# Side-chain replacements in a minibinder for a FAS1 domain-containing protein

The target was a FAS1 domain-containing protein from Bacteroidales.

Target sequence: MKYILLSIFTIGILTSCDPKSNYIDTGISNGKHDCSMLEYFHTSSYNWDSLLVMIQHAELESLFEGREPGYEQITFWGPTNHSIRRYMLDREITRISDMSKTFCKQIILMHVVKKRIMKDEMNFRIPDVTGKIVGATEMTTAGGVTLLGYREKSEYGGVADAGAVTLYLFSKNAETQIPLASPDIETLTGVVHSLNYNYTLGDLVPKTELEKIEKL

Starting binder, the first reference: SIIEMIIRILERIIKYLRRRLARLERMLAENMEDPNGTQEESQRLLEMIEITERMIIFLMKIVKELKEMLQ

The two are predicted to dock like this:
Amino acid sequence: MKYILLSIFTIGILTSCDPKSNYIDTGISNGKHDCSMLEYFHTSSYNWDSLLVMIQHAELESLFEGREPGYEQITFWGPTNHSIRRYMLDREITRISDMSKTFCKQIILMHVVKKRIMKDEMNFRIPDVTGKIVGATEMTTAGGVTLLGYREKSEYGGVADAGAVTLYLFSKNAETQIPLASPDIETLTGVVHSLNYNYTLGDLVPKTELEKIEKL
Amino acid sequence: SIIEMIIRILERIIKYLRRRLARLERMLAENMEDPNGTQEESQRLLEMIEITERMIIFLMKIVKELKEMLQ
Repeated sequence: MKYILLSIFTIGILTSCDPKSNYIDTGISNGKHDCSMLEYFHTSSYNWDSLLVMIQHAELESLFEGREPGYEQITFWGPTNHSIRRYMLDREITRISDMSKTFCKQIILMHVVKKRIMKDEMNFRIPDVTGKIVGATEMTTAGGVTLLGYREKSEYGGVADAGAVTLYLFSKNAETQIPLASPDIETLTGVVHSLNYNYTLGDLVPKTELEKIEKL
Repeated sequence: SIIEMIIRILERIIKYLRRRLARLERMLAENMEDPNGTQEESQRLLEMIEITERMIIFLMKIVKELKEMLQ
């Protein structure tokens, strides 16, 4: 990932680093967190505080702590606060507790893959003349969504294969691209790939399927 | 009644804020596609969007509580 760091953002980022940044570190890459995924969400509540409320309401804390059988290592396609608030605004929901526990559990599980999968473990897309997504890494989420994850190289400065490698996500259920923000946020219990600001919670499935789940 | 008047005022404010939110989201999308767009401006717009969203949700909660008082 190319970092465009202004002096102001660089200073702010350095002062907001987690406690592990004070160690003499000999090889931990950027984005590694020496804690559970649930604890990671607490360290960045500006991005994750609504998700934390949803997890608590759904009673899924043990899953995100790596203590649920079968979820010892997960990949979480993580909706941020903005994605959750957008859903709430669209439904005129004023409190997360006004959503059923069953709905919150189902919607969160739609974003959970029961295996740790980093960006560089996902396949490159194979060119296809029809424009179909071919060669992608297929993932079935705990909530029953089929996701296609894939990488593409971009051109840079007129040189093929010199550009950045970008991760993409596609939901087969919704038949749409799912916008990503930051991949490879590592924790002890899994990896988070954050979703972009323009993802609305529930957009992994068609509107008709979402409406059925909202009635639970 | 006075409560019904307050509800109407709040609903007008919510309608205004929903229009402002839509404008902010368009401005963000335009800045991200603009070759001259800056990350600093995108961050500023995201912060304004968040504040606006929180205000709308808060006002919607108040309106819901006031409507329940009328039942």

All structures and outcomes below were predicted by a structural model and, though plausible, have not been verified by experiment.

## Trial 1: I56V

The replacement I56V, in the binder's second helix, was computed to be unfavorable. Ile56 had rested against Leu89 on a target helix, whereas the valine variant could not be placed reliably on the target. Valine is one carbon shorter and may have fallen short of that hydrophobic partner.

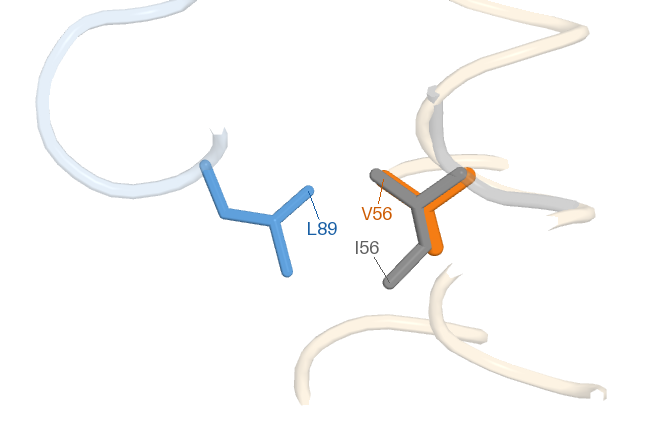
I56V beside target Leu89, laid onto the reference pose, with the old side chain gray, the new one orange and the target blue. These views use one predicted model apiece and draw its polar contacts as dashes; the text follows the consensus of the predictions, so the two can differ.

## Trial 2: E53R

Reversing a charge on the second helix with E53R was also computed to be unfavorable. Binder Glu53 had hydrogen-bonded to target His82 and lain against His82, Arg85 and Leu89. No dependable binding arrangement emerged with arginine, which plausibly removed a hydrogen-bond acceptor while bringing positive charge up to Arg85.

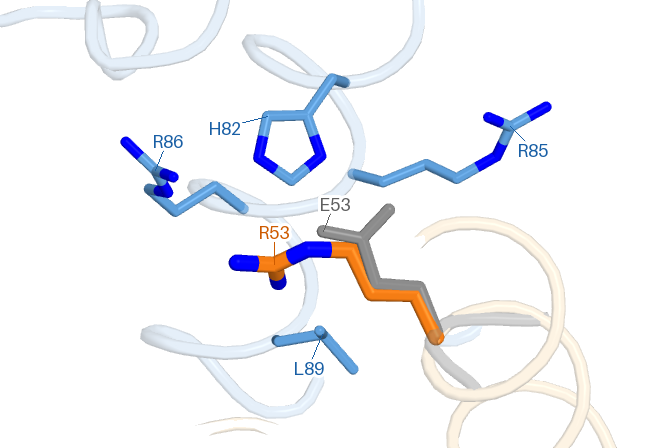
E53R on the reference pose, with target His82, Arg85, Arg86 and Leu89.

## Trial 3: E50R

One turn earlier, E50R was computed to be unfavorable. Binder Glu50 had formed a hydrogen bond with target Tyr46 and a salt bridge with target Arg85, packing against both. The variant's placement was uncertain, but a long, positive side chain probably made a poor neighbor for Arg85.

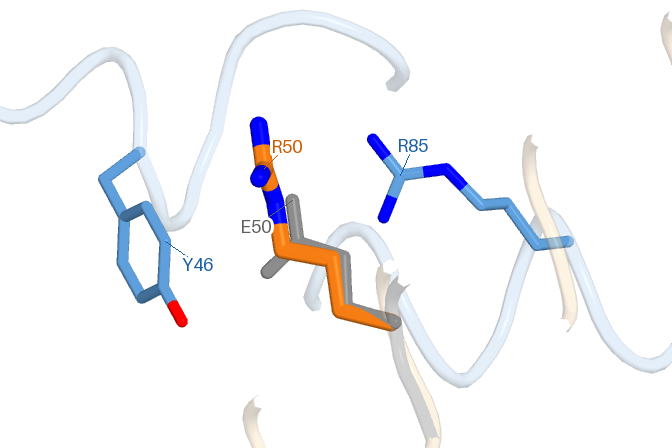
E50R on the reference pose, with target Tyr46 and Arg85.

## Trial 4: M60Q

The computed effect of M60Q was unfavorable. Binder Met60 had spanned the target's helical Leu89 and its loop residues Glu92 and Thr94. Glutamine has a similar reach, yet the variant found no convincing fit, suggesting that a polar amide could not stand in for methionine's nonpolar end.

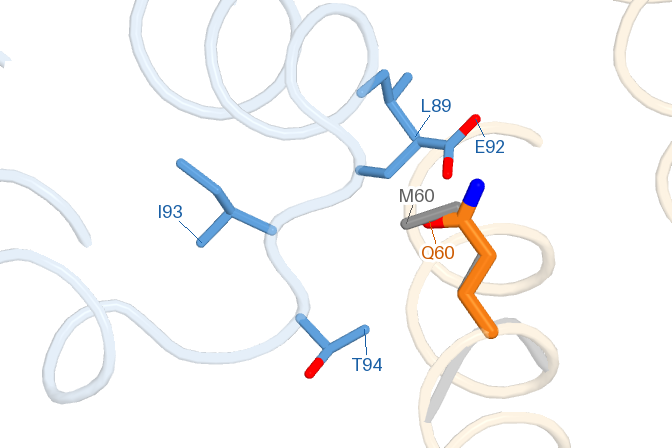
M60Q on the reference pose, among target Leu89, Glu92, Ile93 and Thr94.

## Trial 5: R54Y+I57D

Together, R54Y+I57D were computed to be strongly unfavorable. Binder Arg54 had made a salt bridge to target Asp49 while sitting near the like-charged Arg85, and binder Ile57 had nestled among target Arg85, Leu89 and Thr94. The variant had no well-defined position on the target. Burying a charged aspartate in place of Ile57 was a likely cost, although the trial did not separate the replacements.

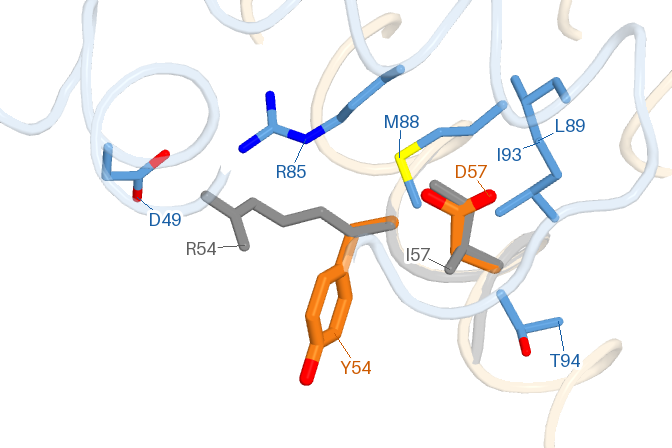
R54Y+I57D on the reference pose, with target residues including Asp49, Arg85, Leu89 and Thr94.

## Trial 6: M60F

An aromatic replacement, M60F, was computed to be unfavorable, leaving the starting binder as the reference. Methionine's fit against target Leu89, Glu92 and Thr94 gave way to an uncertain complex. Since glutamine and phenylalanine both fared worse, the site seemed to prefer a side chain that was flexible as well as nonpolar.

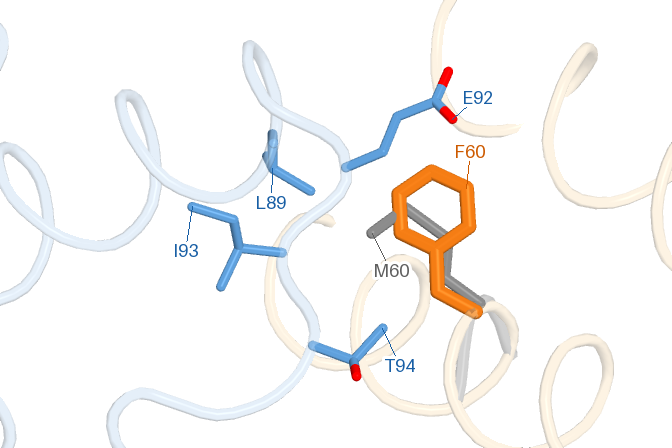
M60F on the reference pose, among target Leu89, Glu92, Ile93 and Thr94.

## Trial 7: K61R

K61R, toward the end of the second helix, was computed to be strongly favorable, and the variant became the reference. Binder Lys61 had leaned on Thr94 in a target loop. Arg61 kept that contact and extended to target Arg95 as the binder shifted. Its broad guanidinium group may have offered more packing surface, but it also approached a like charge, so the contacts did not fully explain so large a gain.

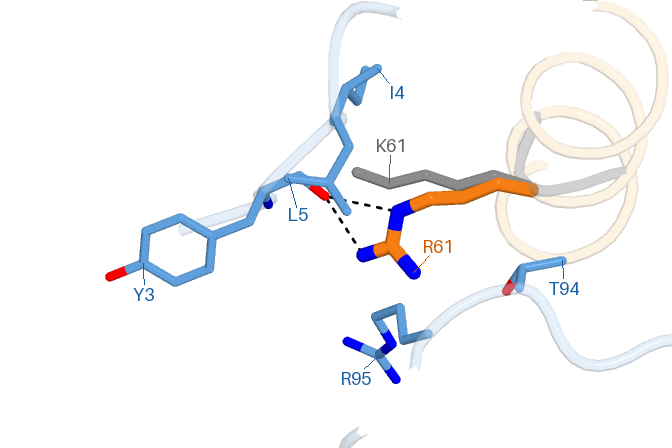
K61R with the earlier binder laid onto the new pose, showing target residues including Thr94 and Arg95.

## Trial 8: R61E

The charge reversal R61E was computed to be roughly neutral, and Arg61 was retained. Glu61 gave up the contact with target Arg95 but stayed against target Thr94 and hydrogen-bonded to it. The binder moved, and its Glu50 lost the salt bridge to target Arg85. Positive charge therefore seemed unnecessary at position 61, where the new hydrogen bond and relief from repulsion may have offset the losses.

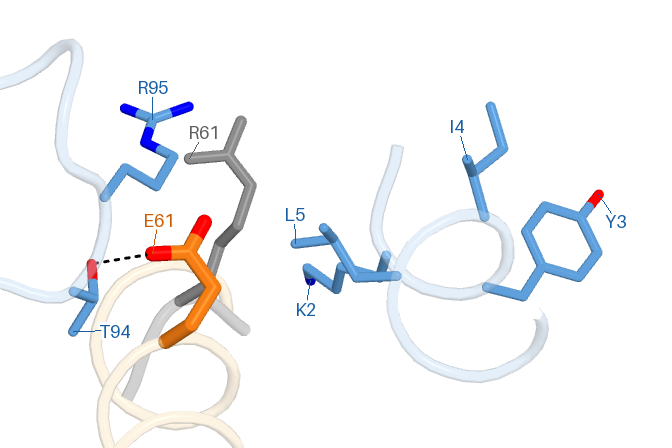
R61E with target Thr94, Arg95 and the stretch from Lys2 to Leu5.

## Trial 9: R54K+K64H

R54K+K64H made little computed difference and was not kept. Binder Lys54 lay against target Arg85, preserving the like-charge pairing seen with arginine. Binder Lys64 had only grazed target Thr94 in the reference, and His64 found no lasting partner. As the binder shifted, its Arg61 gained a hydrogen bond to target Thr94 and a salt bridge to target Asp98, perhaps balancing the lost bridge between binder Glu50 and Arg85.

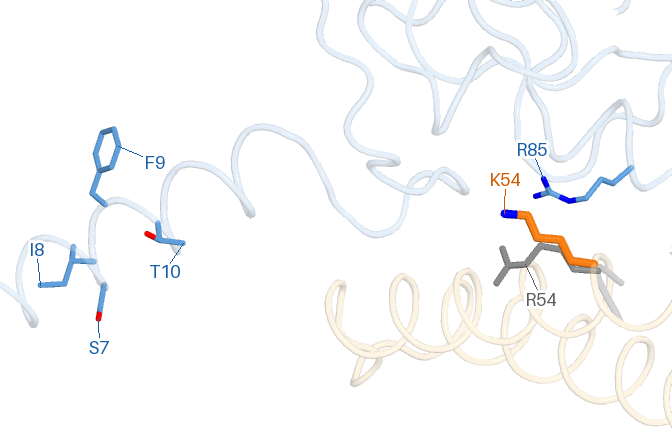
R54K with target Arg85 and the stretch from Ser7 to Thr10.

## Trial 10: Q43Y+E47S

Early in the second helix, Q43Y+E47S was computed to be unfavorable. Neither Gln43 nor Glu47 of the binder had touched the target consistently. In the repositioned variant, Ser47 sat against target Tyr23 and Tyr43 brushed it. These added contacts did not explain the decline, and neither replacement was carried forward.

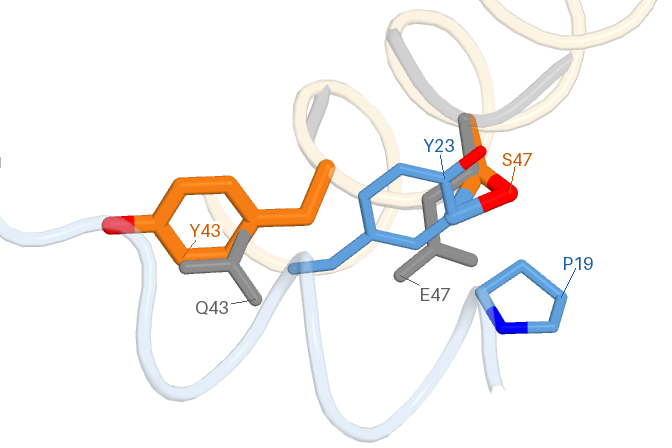
Q43Y+E47S near target Pro19 and Tyr23, with the earlier binder laid onto the new pose.

## Trial 11: Q43E

Q43E was computed to be about neutral, so the reference stood. The binder shifted, and Glu43 made glancing contact with target Tyr23 where glutamine had had no steady partner. The added charge probably lay too far toward the edge of the interface to matter.

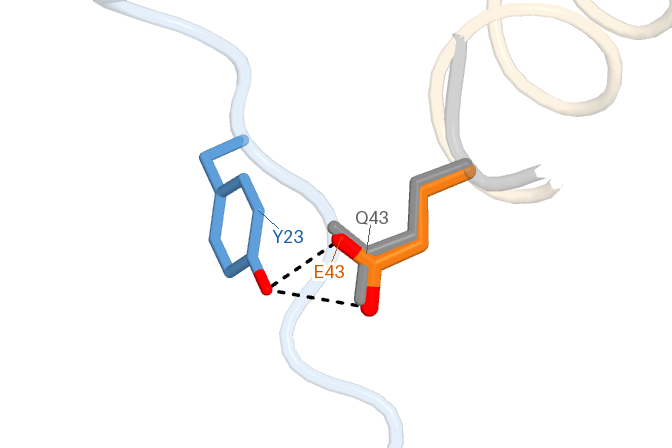
Q43E near target Tyr23, with the earlier binder laid onto the new pose.

## Trial 12: E50A

Shortening a side chain with E50A was computed to be favorable, and it joined K61R in the reference. Binder Glu50 had formed a salt bridge with target Arg85, whereas Ala50 tucked against target Tyr46. The binder resettled, bringing its Arg54 against Arg85. A small nonpolar group may have allowed a fit worth more than the salt bridge, which suggested that E50R had suffered from arginine's bulk or charge more than from the loss of glutamate.

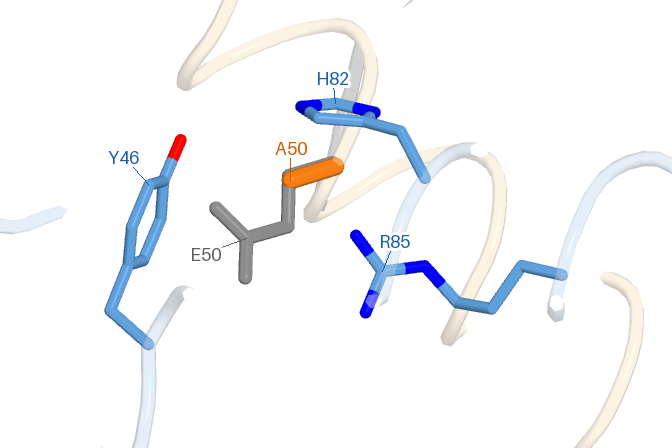
E50A with target Tyr46, His82 and Arg85, the earlier binder laid onto the new pose.

## Trial 13: R18E+I57L

R18E+I57L was computed to be strongly unfavorable. Arg18, on the binder's first helix, had hydrogen-bonded to the backbone of target Leu89, while binder Ile57 had fitted among target Arg85, Met88, Leu89 and Thr94. No trustworthy complex was obtained for the variant. Glutamate cannot donate arginine's hydrogen bond, and leucine branches differently from isoleucine, so either replacement or both could have been responsible.

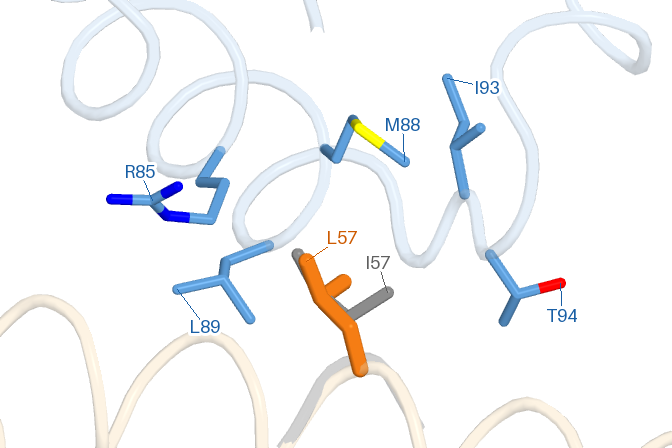
I57L on the reference pose, among target Arg85, Met88, Leu89, Ile93 and Thr94.

## Trial 14: E47R+R54I

The pair E47R+R54I was computed to be favorable and was added to the reference. Binder position 47 only skimmed target Tyr46, both before and after. Ile54 kept the packing against target Arg85 without placing a positive charge beside it, and a shift brought binder Leu46 onto target Thr26. Relief of that repulsion was a reasonable explanation, although neither replacement was tested alone.

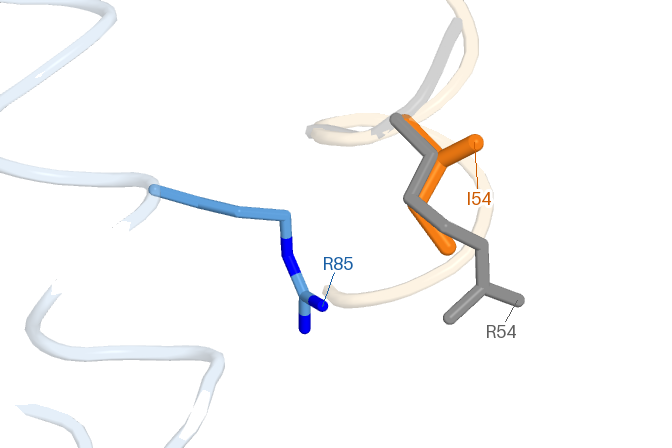
R54I beside target Arg85, with the earlier binder laid onto the new pose.

## Trial 15: E25S+K64L

For E25S+K64L, the computed outcome was strongly unfavorable. Glu25, on the binder's first helix, had formed a salt bridge with target Arg86, while binder Lys64 had made only faint contact with target Glu92, Thr94 and Asp98. The variant could not be positioned with any certainty. Losing the salt bridge to a short, uncharged serine seemed the likelier cause, but a cost from Leu64 could not be excluded.

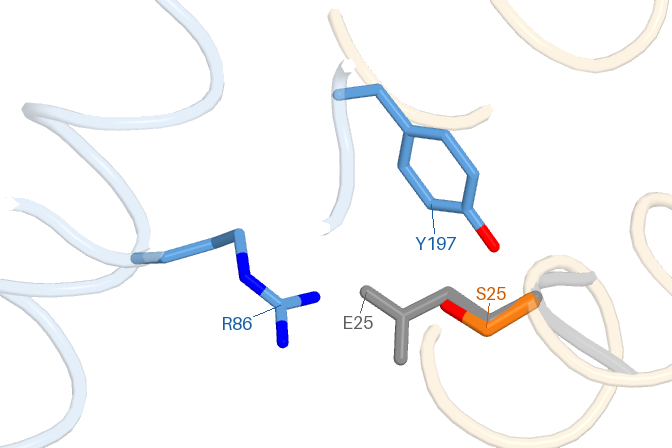
E25S on the reference pose, with target Arg86 and Tyr197.

## Trial 16: L21Y

On the first helix, L21Y was computed to be essentially neutral and was not adopted. The larger tyrosine pressed against target Leu89, which binder Leu21 had scarcely reached. However, binder Met60 lost its own contact with Leu89, and binder Leu46 lost its packing with target Thr26 and its backbone hydrogen bond to target Tyr46. The gain and losses apparently canceled.

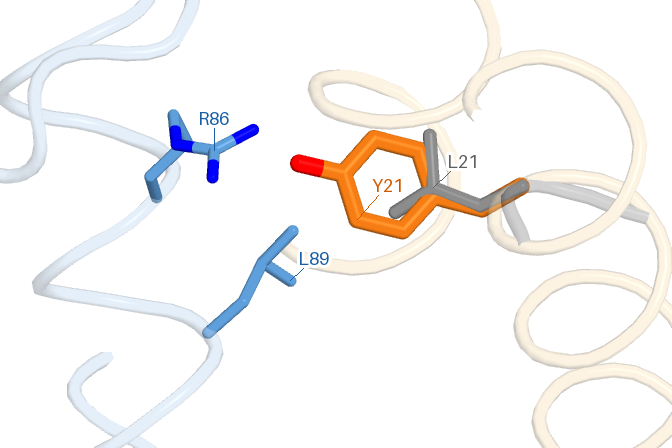
L21Y near target Arg86 and Leu89, with the earlier binder laid onto the new pose.

## Trial 17: Q43R+L46V

Q43R+L46V was computed to be unfavorable. Binder Gln43 had hydrogen-bonded to the backbone of target Asp25, whereas Arg43 merely lay against that residue. Binder Leu46 had reached target Thr26, His82 and Tyr197 and made a backbone hydrogen bond to target Tyr46, but the shorter valine retained only His82. Binder Glu53 also lost its hydrogen bond to His82, and binder Met60 drew away from target Leu89. This thinning of the interface probably explained the result, though it could not be assigned to either replacement.

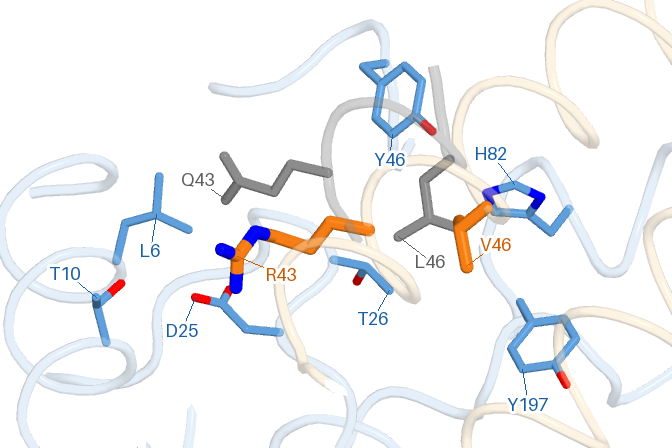
Q43R+L46V with target residues including Asp25, Thr26, Tyr46, His82 and Tyr197.

## Trial 18: Q39P

The computed effect of Q39P was about neutral, and the reference was unchanged. Binder Gln39 had lightly touched Lys20, Ile24 and Asp25 in a target loop, and Pro39 brushed only Asp25. Proline often disrupts helices, but it may have been tolerated here because it sat near the start of the second helix and displaced little contact.

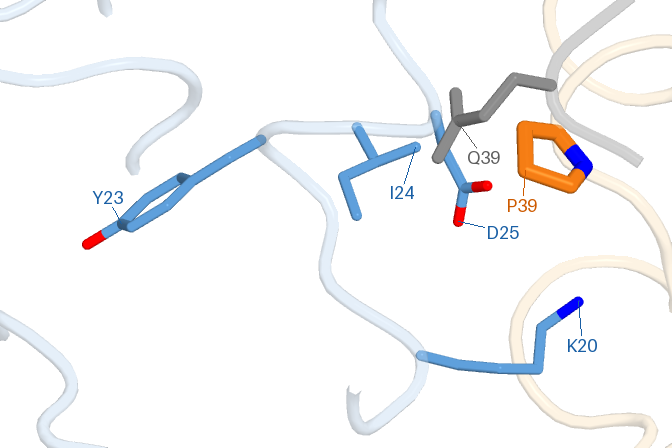
Q39P with target Lys20, Tyr23, Ile24 and Asp25.

## Final design: E47R+E50A+R54I+K61R

The best design was the reference established in trial 14. Its replacements, E47R+E50A+R54I+K61R, were together computed to be strongly favorable relative to the starting binder, and its interface was predicted with confidence.

Final binder: SIIEMIIRILERIIKYLRRRLARLERMLAENMEDPNGTQEESQRLLRMIAITEIMIIFLMRIVKELKEMLQ

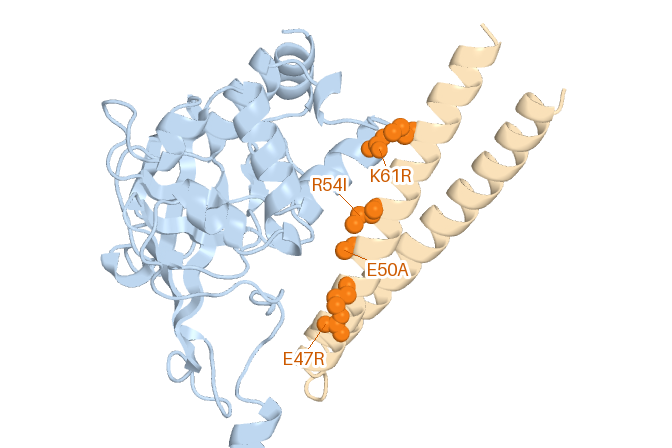
The final complex, with the target pale blue, the binder pale orange and side chains that differ from the start shown as orange spheres.

## What the predictions favored

The predictions favored a nonpolar face on the binder's second helix, with Ile56, Ile57 and Met60 gathered around target Leu89 and the latter two extending to Thr94. Shape seemed to matter as well as hydrophobicity: valine at 56 and glutamine or phenylalanine at 60 were unfavorable, and both pairs that replaced Ile57 were strongly so. Earlier in that helix, Leu46 covered target Thr26, His82 and Tyr197, and Gln43 hydrogen-bonded to the target backbone.

Around target Arg85, the preferred binder residues were an acidic Glu53, which in the final model formed a salt bridge with Arg85 and a hydrogen bond with target His82, a small Ala50 and, on the evidence of a paired replacement, a nonpolar Ile54. Arginine was best avoided at 50 and 53. At binder position 61, facing target Thr94, arginine was much preferred to lysine, although glutamate served about as well as arginine.

On the first helix, the predictions supported keeping a hydrogen-bond donor, Arg18, for the backbone of target Leu89 and an acid, Glu25, for target Arg86, though each was replaced only as part of a pair. Binder Leu28, Met32 and Glu65 met target Tyr197, Ile24 and Arg95, respectively, but went untested. Binder positions 21 and 39 tolerated the replacements tried, with no predicted benefit.